# Side-chain substitutions in a minibinder against a VOC family protein

The binding site on this VOC family protein from Lactobacillales poses a problem of mixed chemistry. A binder must cover nonpolar side chains on the strands, an aromatic loop and a helix bearing both hydrophobic and basic residues, while accommodating the histidines and asparagines between them.

Target sequence: METRLFPSIAYDNAKEALAYYEEVFGATAIHRLSPTAEQAVQMGIPESTDLDTVTVHATFNILGVEIQAGDSFGADTSATDKISLMISVNSEDPESMTAADAFYERLTESNEVTIVLPYEDQFWGGKLGQFKDKYGINWMLHANHGHNFRKMISHCVK

Starting binder, a helical protein of 93 residues: SLAVIAQVPLNDMIRDMAGVDADELRKFLEMVEKYAAGGEENAEEFVEAIAEEFDDEDDEDSRHFRGALEFIINHPEMFKRFRAALRSLIESR

Backbone model:
């Protein structure tokens, strides 16, 4: 079975949010759809509206993870602390580890995120960080512990 | 959130246990269950007893393993889940 789960986030203005993610998170593969004039009429969008400012659907990638977005169209966009988006990189892949380190450095240098837990080595091994973006979305960056626990378990039973 | 962060050591250790030989997992589970049944010794003493098996390995990996194990053992719900995960992995073999 091939099933996927994507974060799908509504923003007051997704066009502005995508610019933020591109600048601050280094988002790539940014694709955004605006309504046609006919669709805008069907949606009740005022004729004076610049349709390029309206987003019906968008996608972008952060560290290879696809995120979906769109405008809220008046719905409540209040953030919640119940959900966090964890990007977990394979610590056995040097390219992934380098990309994760560079990504975190970009975030901190931007001063456009709130660091809750600095992304650094932890007492159990691996790396973990937590940060909140300007829209209140909770993010986690995790580099899993390699196979060191496996070696240790094998050792301690000999 | 801090609650999610606290689960990471457990999740990482369970992931690594999946790569361990079943016979080694059984021996490790026996050590863990003996500690759980003893009741009078604290997590630090148990982990220290295991650490004697690492006399020649005072390195970062050994410290991380001990820290993660001590953390899990000191949290009853996590410790219960940890033991259940060990049993499940052994039975799947």
């Amino acid at each position: 079975m091939e099933t996927r789960l994507f974060p799908s986030i509504a923003y007051d203005n997704a066009k502005e949010a995508l610019a933020y993610y591109e600048e601050v998170f280094g988002a790539t593969a940014i694709h955004r759809l605006s309504p046609t004039a006919e669709q805008a009429v069907q949606m009740g969008i005022p004729e004076s509206t610049d349709l390029d400012t309206v987003t019906v659907h968008a996608t972008f990638n952060i560290l290879g993870v696809e995120i979906q977005a769109g405008d809220s169209f008046g719905a409540d966009t209040s953030a919640t602390d119940k959900i966090s988006l964890m990007i977990s990189v394979n610590s056995e892949d040097p390219e992934s580890m380098t990309a994760a380190d560079a990504f975190y450095e970009r975030l901190t240098e931007s001063n456009e995120v709130t660091i809750v837990l600095p992304y650094e080595d932890q007492f159990w091994g691996g790396k973990l960080g937590q940060f909140k973006d300007k829209y209140g979305i909770n993010w986690m960056l995790h580099a899993n512990h390699g196979h060191n626990f496996r070696k240790m378990i094998s050792h301690c039973v000999k | 959130s801090l609650a999610v962060i606290a689960q990471v050591p457990l999740n990482d250790m369970i992931r690594d246990m999946a790569g361990v030989d079943a016979d080694e997992l059984r021996k490790f589970l026996e050590m863990v269950e003996k500690y759980a049944a003893g009741g009078e010794e604290n997590a630090e003493e148990f982990v220290e007893a295991i650490a004697e098996e690492f006399d020649d390995e005072d390195d970062e990996d050994s410290r991380h393993f001990r820290g993660a194990l001590e953390f899990i053992i000191n949290h009853p719900e996590m410790f219960k889940r940890f033991r259940a995960a060990l049993r499940s992995l052994i039975e799947s073999r």

All structures and changes in binding are computational predictions, unconfirmed by measurement. Each mutant is made from, and compared with, the best design so far, called the template. Binder residues discussed here are all numbered below 100, and target residues above 100.

## 1. Asp61→Glu

In the presence of Asp61→Glu, predicted binding appears unaffected. Asp61, in binder helix 4, only grazes target Met152, whereas the longer glutamate forms a salt bridge with Lys151. Binder Asp16 also gains a hydrogen bond to His145. The ion pair may repay little more than the cost of shedding water, and the template keeps aspartate.

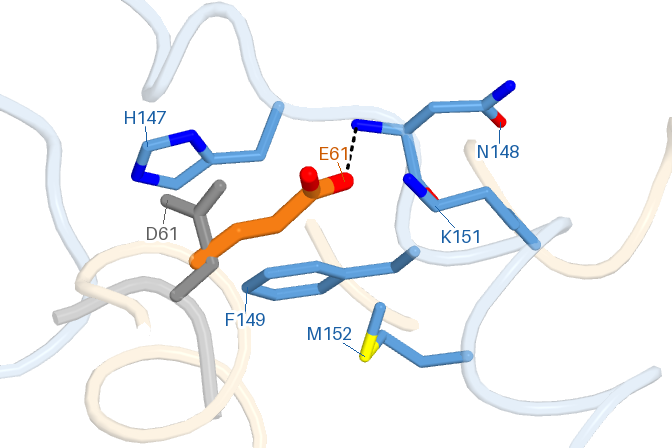
Asp61→Glu near target Lys151 and Met152, with the old side chain gray, the new one orange and target residues blue. Only one of the repeated predictions is pictured each time, with dashes for its possible hydrogen bonds; the text goes by what most predictions agree on, which may be fewer bonds.

## 2. Glu53→Lys

The Glu53→Lys mutant is set against the template, and its computed binding is superior. Both residues, in helix 3, lie against target Cys156 and hydrogen-bond to His155 through the backbone, so local contacts do not explain the gain. The benefit may be indirect, since binder Asp16 now meets Arg150 and Asp61 pairs with Lys151. Lys53 is carried forward.

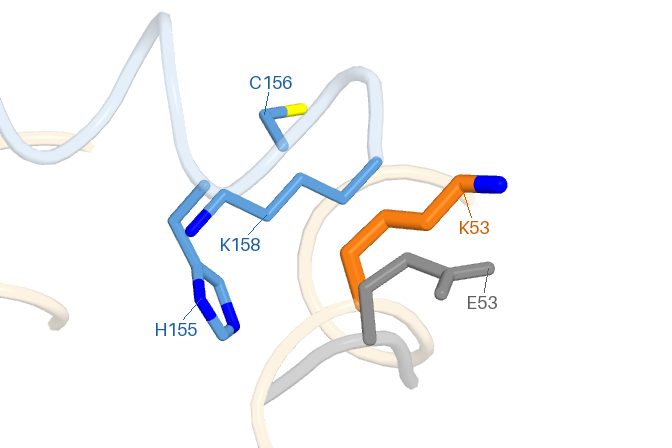
Glu53→Lys beside target His155, Cys156 and Lys158.

## 3. Lys27→Gln

For Lys27→Gln, the modelled interface binds no differently. Either side chain reaches from helix 2 to target Val157, suggesting that the contact depends on their shared aliphatic stem rather than on charge. Binder Asp61 adds a hydrogen bond to Asn148, and the template is unchanged.

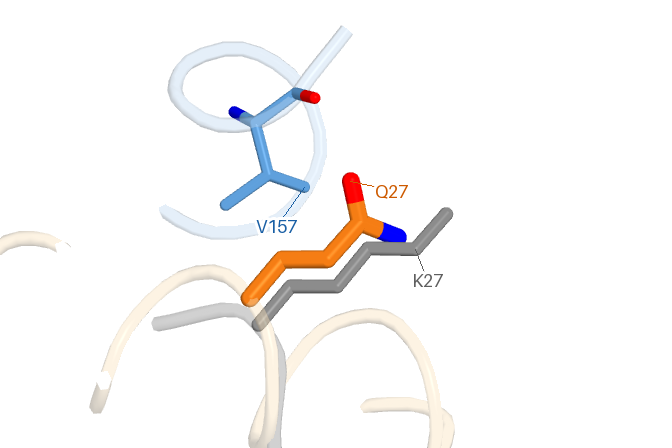
Lys27→Gln beside target Val157.

## 4. Gly67→Lys

With Gly67→Lys, predicted binding appears unchanged. Glycine in helix 4 scarcely reaches target Phe123, while lysine lies against the ring. Ordering so flexible a side chain may offset the added contact, and Gly67 stays.

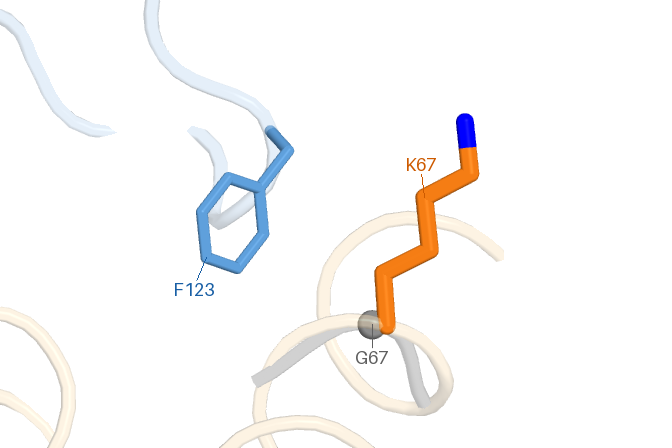
Gly67→Lys beside target Phe123.

## 5. Ser62→Trp

Set against the template, Ser62→Trp is indistinguishable in computed binding. Despite its bulk, tryptophan at this helix 4 position only brushes target Met152, as serine does. The position seems peripheral, and the substitution is not kept.

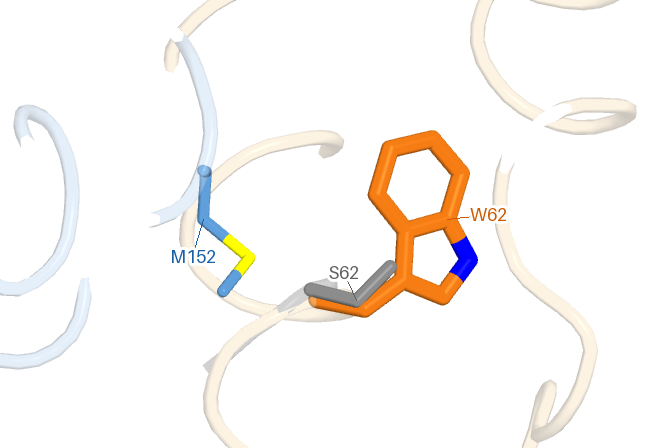
Ser62→Trp near target Met152.

## 6. Arg15→Lys

The Arg15→Lys interface is predicted to bind about as well as the template's. Arginine in helix 1 rests on target Asn144 and hydrogen-bonds to it, while lysine retains only a glancing contact. Arginine remains, although its bond appears to bring little net benefit.

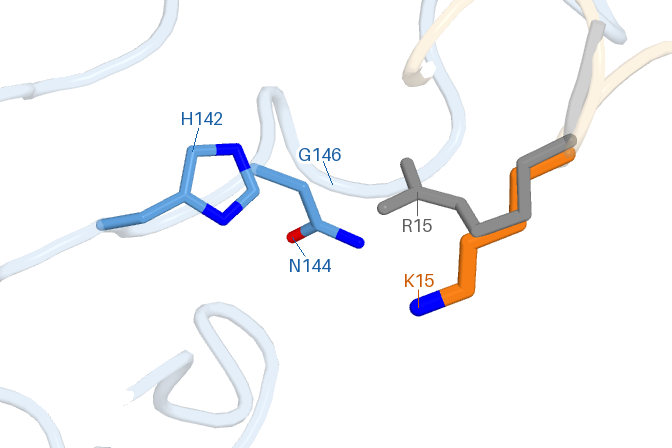
Arg15→Lys near target His142, Asn144 and Gly146.

## 7. Met31→Ser

In the presence of Met31→Ser, modelled binding appears diminished. Methionine in helix 2 lightly touches target Cys156 and Val157; serine has no persistent target contact. A new hydrogen bond from binder Lys53 to the Cys156 backbone does not compensate. Met31, which is retained, may support the neighbouring hydrophobic side chains in a way that a small polar residue cannot.

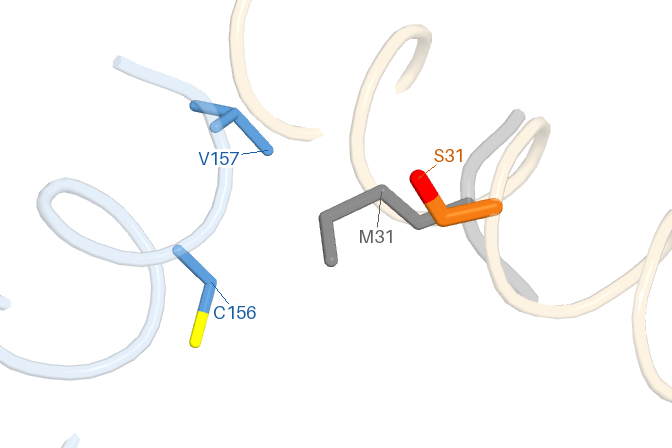
Met31→Ser near target Cys156 and Val157.

## 8. Asp12→Asn

The Asp12→Asn mutant matches the template in predicted binding. Aspartate in helix 1 hydrogen-bonds to target His142 and contacts Asn144, whereas asparagine settles against His145 and Phe149. Binder Arg15 gains a bond to the His145 backbone and Asp61 one to Asn148, while Val8 loses Leu128. These exchanges seem to balance, and Asp12 stays.

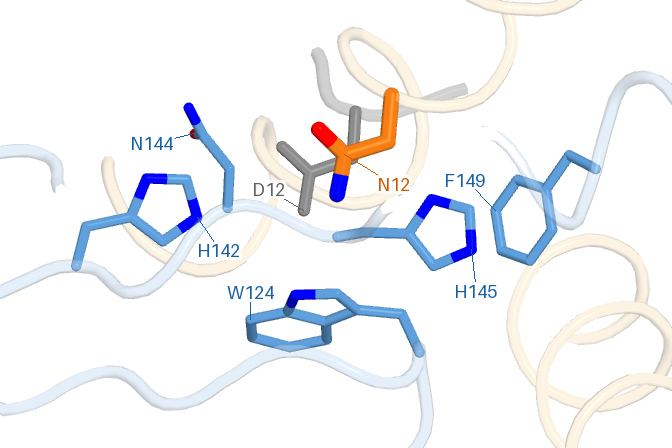
Asp12→Asn among target Trp124, His142, Asn144, His145 and Phe149.

## 9. Ser1→Ala/Arg15→Met

For Ser1→Ala/Arg15→Met, the computed interface binds no differently. Residue 1, at the binder's terminus, skims target Gln130 in both forms. Met15 gives up arginine's bond to Asn144 and finds no stable partner, while binder Asp16 gains a bond to His147. As with lysine, the result suggests that Arg15 is dispensable. Neither substitution is adopted.

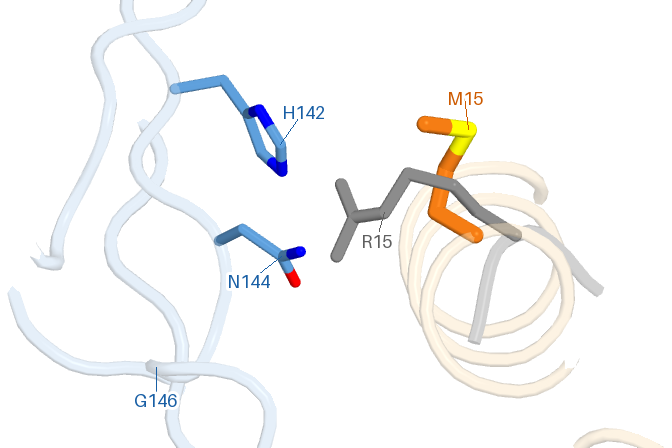
Arg15→Met near target His142, Asn144 and Gly146.

## 10. Asp16→Gly

With Asp16→Gly, predicted binding appears enhanced. Aspartate in helix 1 hydrogen-bonds to the backbone of target Phe149 and presses against Phe149 and Arg150; glycine makes only faint contact with these and Gly146. However, binder Asp12 now bonds to the His145 backbone and meets Phe149, and Asp61 bonds to Asn148. Removing the side chain may relieve crowding and let helix 1 seat better. Gly16 enters the template.

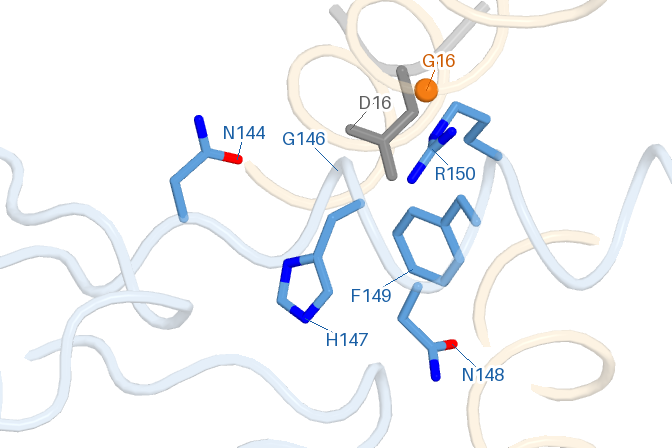
Asp16→Gly beside target Gly146, Phe149 and Arg150.

## 11. Arg15→Asp/Ser62→Ala

Set against the template, Arg15→Asp/Ser62→Ala is far superior in computed binding. In this template Arg15 merely grazes target His142 and Asn144, whereas the shorter aspartate hydrogen-bonds to Asn144. Ala62 remains as marginal to Met152 as serine. Binder Asp12 gains contact with Asn144 and loses a bond to Trp124. The contacts point toward position 15, but this mutant alone cannot divide the credit. Both substitutions are carried forward.

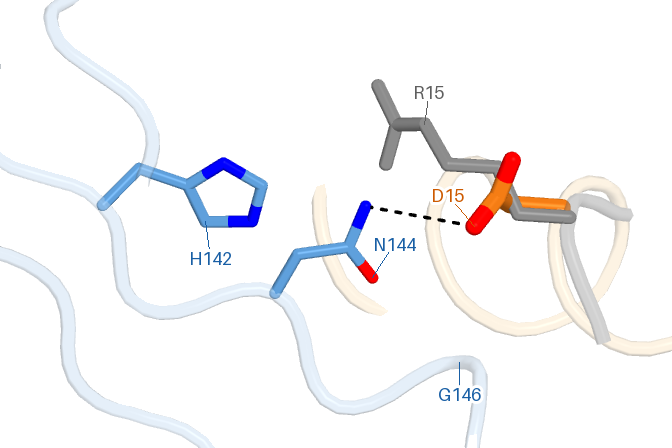
Arg15→Asp near target His142, Asn144 and Gly146.

## 12. Asp15→Asn

For Asp15→Asn, the modelled interface binds worse. Asparagine, although similar in size, loses the hydrogen bond to target Asn144 and only brushes that residue and Gly146. Because Ala62 is unchanged, the comparison isolates a contribution from Asp15, which is retained. A short carboxylate probably accepts a bond from the Asn144 amide particularly well, an advantage unavailable to arginine, lysine or methionine.

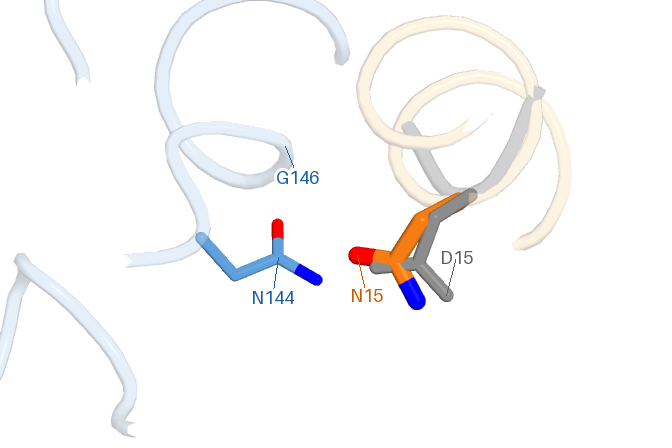
Asp15→Asn near target Asn144 and Gly146.

## 13. His64→Ala

In the presence of His64→Ala, predicted binding appears diminished. Histidine in helix 4 covers target Trp124 and Gly125, but alanine reaches only Trp124. New contacts from binder Val8 to His142 and from Asp12 to Trp124 do not make up the loss. The flat ring probably fills space over the glycine that a methyl group leaves open, and His64 stays.

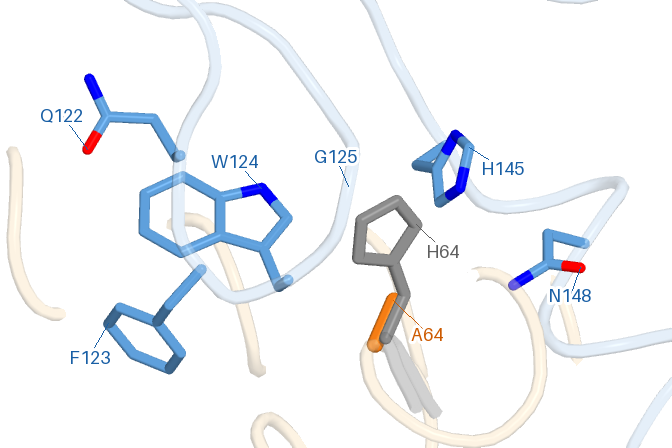
His64→Ala beside target Trp124 and Gly125.

## 14. Ile5→Phe/Gly16→Asn

The Ile5→Phe/Gly16→Asn mutant is far inferior to the template in computed binding. In helix 1, Phe5 keeps isoleucine's contacts with target Leu117 and Leu128 and adds Trp124. Asn16 replaces glycine's light contacts with a hydrogen bond to Asn144 and packing against His147 and Phe149.

Binder Met31 gains Cys156, but Asp15 loses its bond to Asn144, and Asp12 leaves the His145 backbone and Phe149 for Trp124. The added bulk may displace helix 1, consistent with the earlier preference for glycine over aspartate. Neither substitution can be blamed alone, and neither is kept.

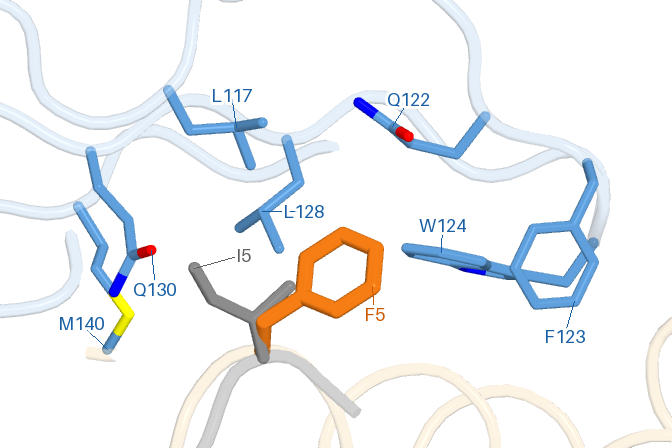
Ile5→Phe among target Leu117, Trp124 and Leu128.

## 15. Met13→Leu

For Met13→Leu, the interface is predicted to bind far worse. Both side chains contact target Phe149 from helix 1, but their surroundings differ. Binder Val8 moves from Trp124 to His142, Asp12 trades its His142 bond and Asn144 packing for a bond to Asn144, and Gly16 forms a backbone bond with Phe149. Branched leucine may shift the helix where flexible methionine conforms to the ring. Met13 is retained.

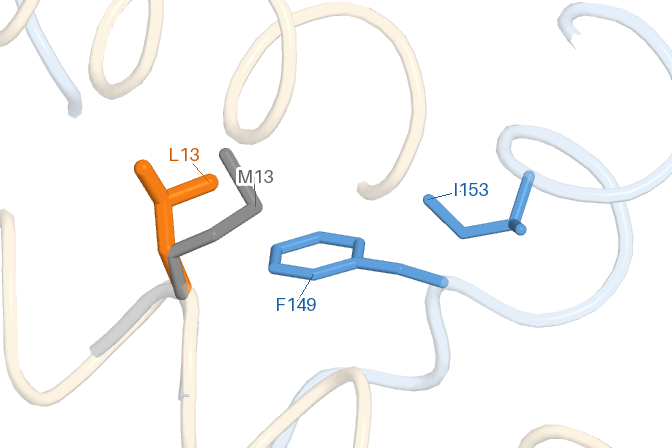
Met13→Leu beside target Phe149 and Ile153.

## What the target wants from a binder

The best design is mutant 11, which carries Arg15→Asp/Asp16→Gly/Glu53→Lys/Ser62→Ala. Its interface is modelled with confidence, and its predicted binding far exceeds that of the starting design.

Final sequence: SLAVIAQVPLNDMIDGMAGVDADELRKFLEMVEKYAAGGEENAEEFVEAIAEKFDDEDDEDARHFRGALEFIINHPEMFKRFRAALRSLIESR

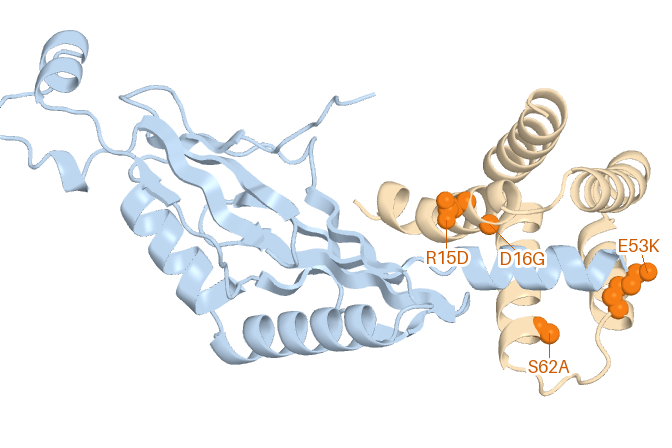
The final complex, with the target pale blue, the binder pale orange and side chains that differ from the start shown as orange spheres.

The modelled interface rests on two largely nonpolar surfaces. Binder Val4, Ile5, Val8, Pro9, His64 and Phe71 cover the target's strands and aromatic loop, including Leu117, Phe123, Trp124, Leu128 and Met140. Binder Met13, Met17, Val20, Phe28, Phe54, Phe65 and Ala68 enclose the target helix from Phe149 to Val157, with Glu24 bonding to Ser154. Most of these positions are untested by substitution.

The predictions favor flexible methionine at 13, a histidine ring at 64, methionine over serine at 31 and, for unclear reasons, lysine over glutamate at 53. Facing the polar stretch from His142 to Gly146, they favor a short carboxylate at 15 and no side chain at 16, while either aspartate or asparagine serves at 12 in the template where both are compared. The changes tried at 27, 61 and 67, and added bulk at 62, bring no predicted benefit. The predictions argue against branching at 13, trimming 31 or 64, neutralizing Asp15 and enlarging 5 and 16 together, even where such changes create new contacts.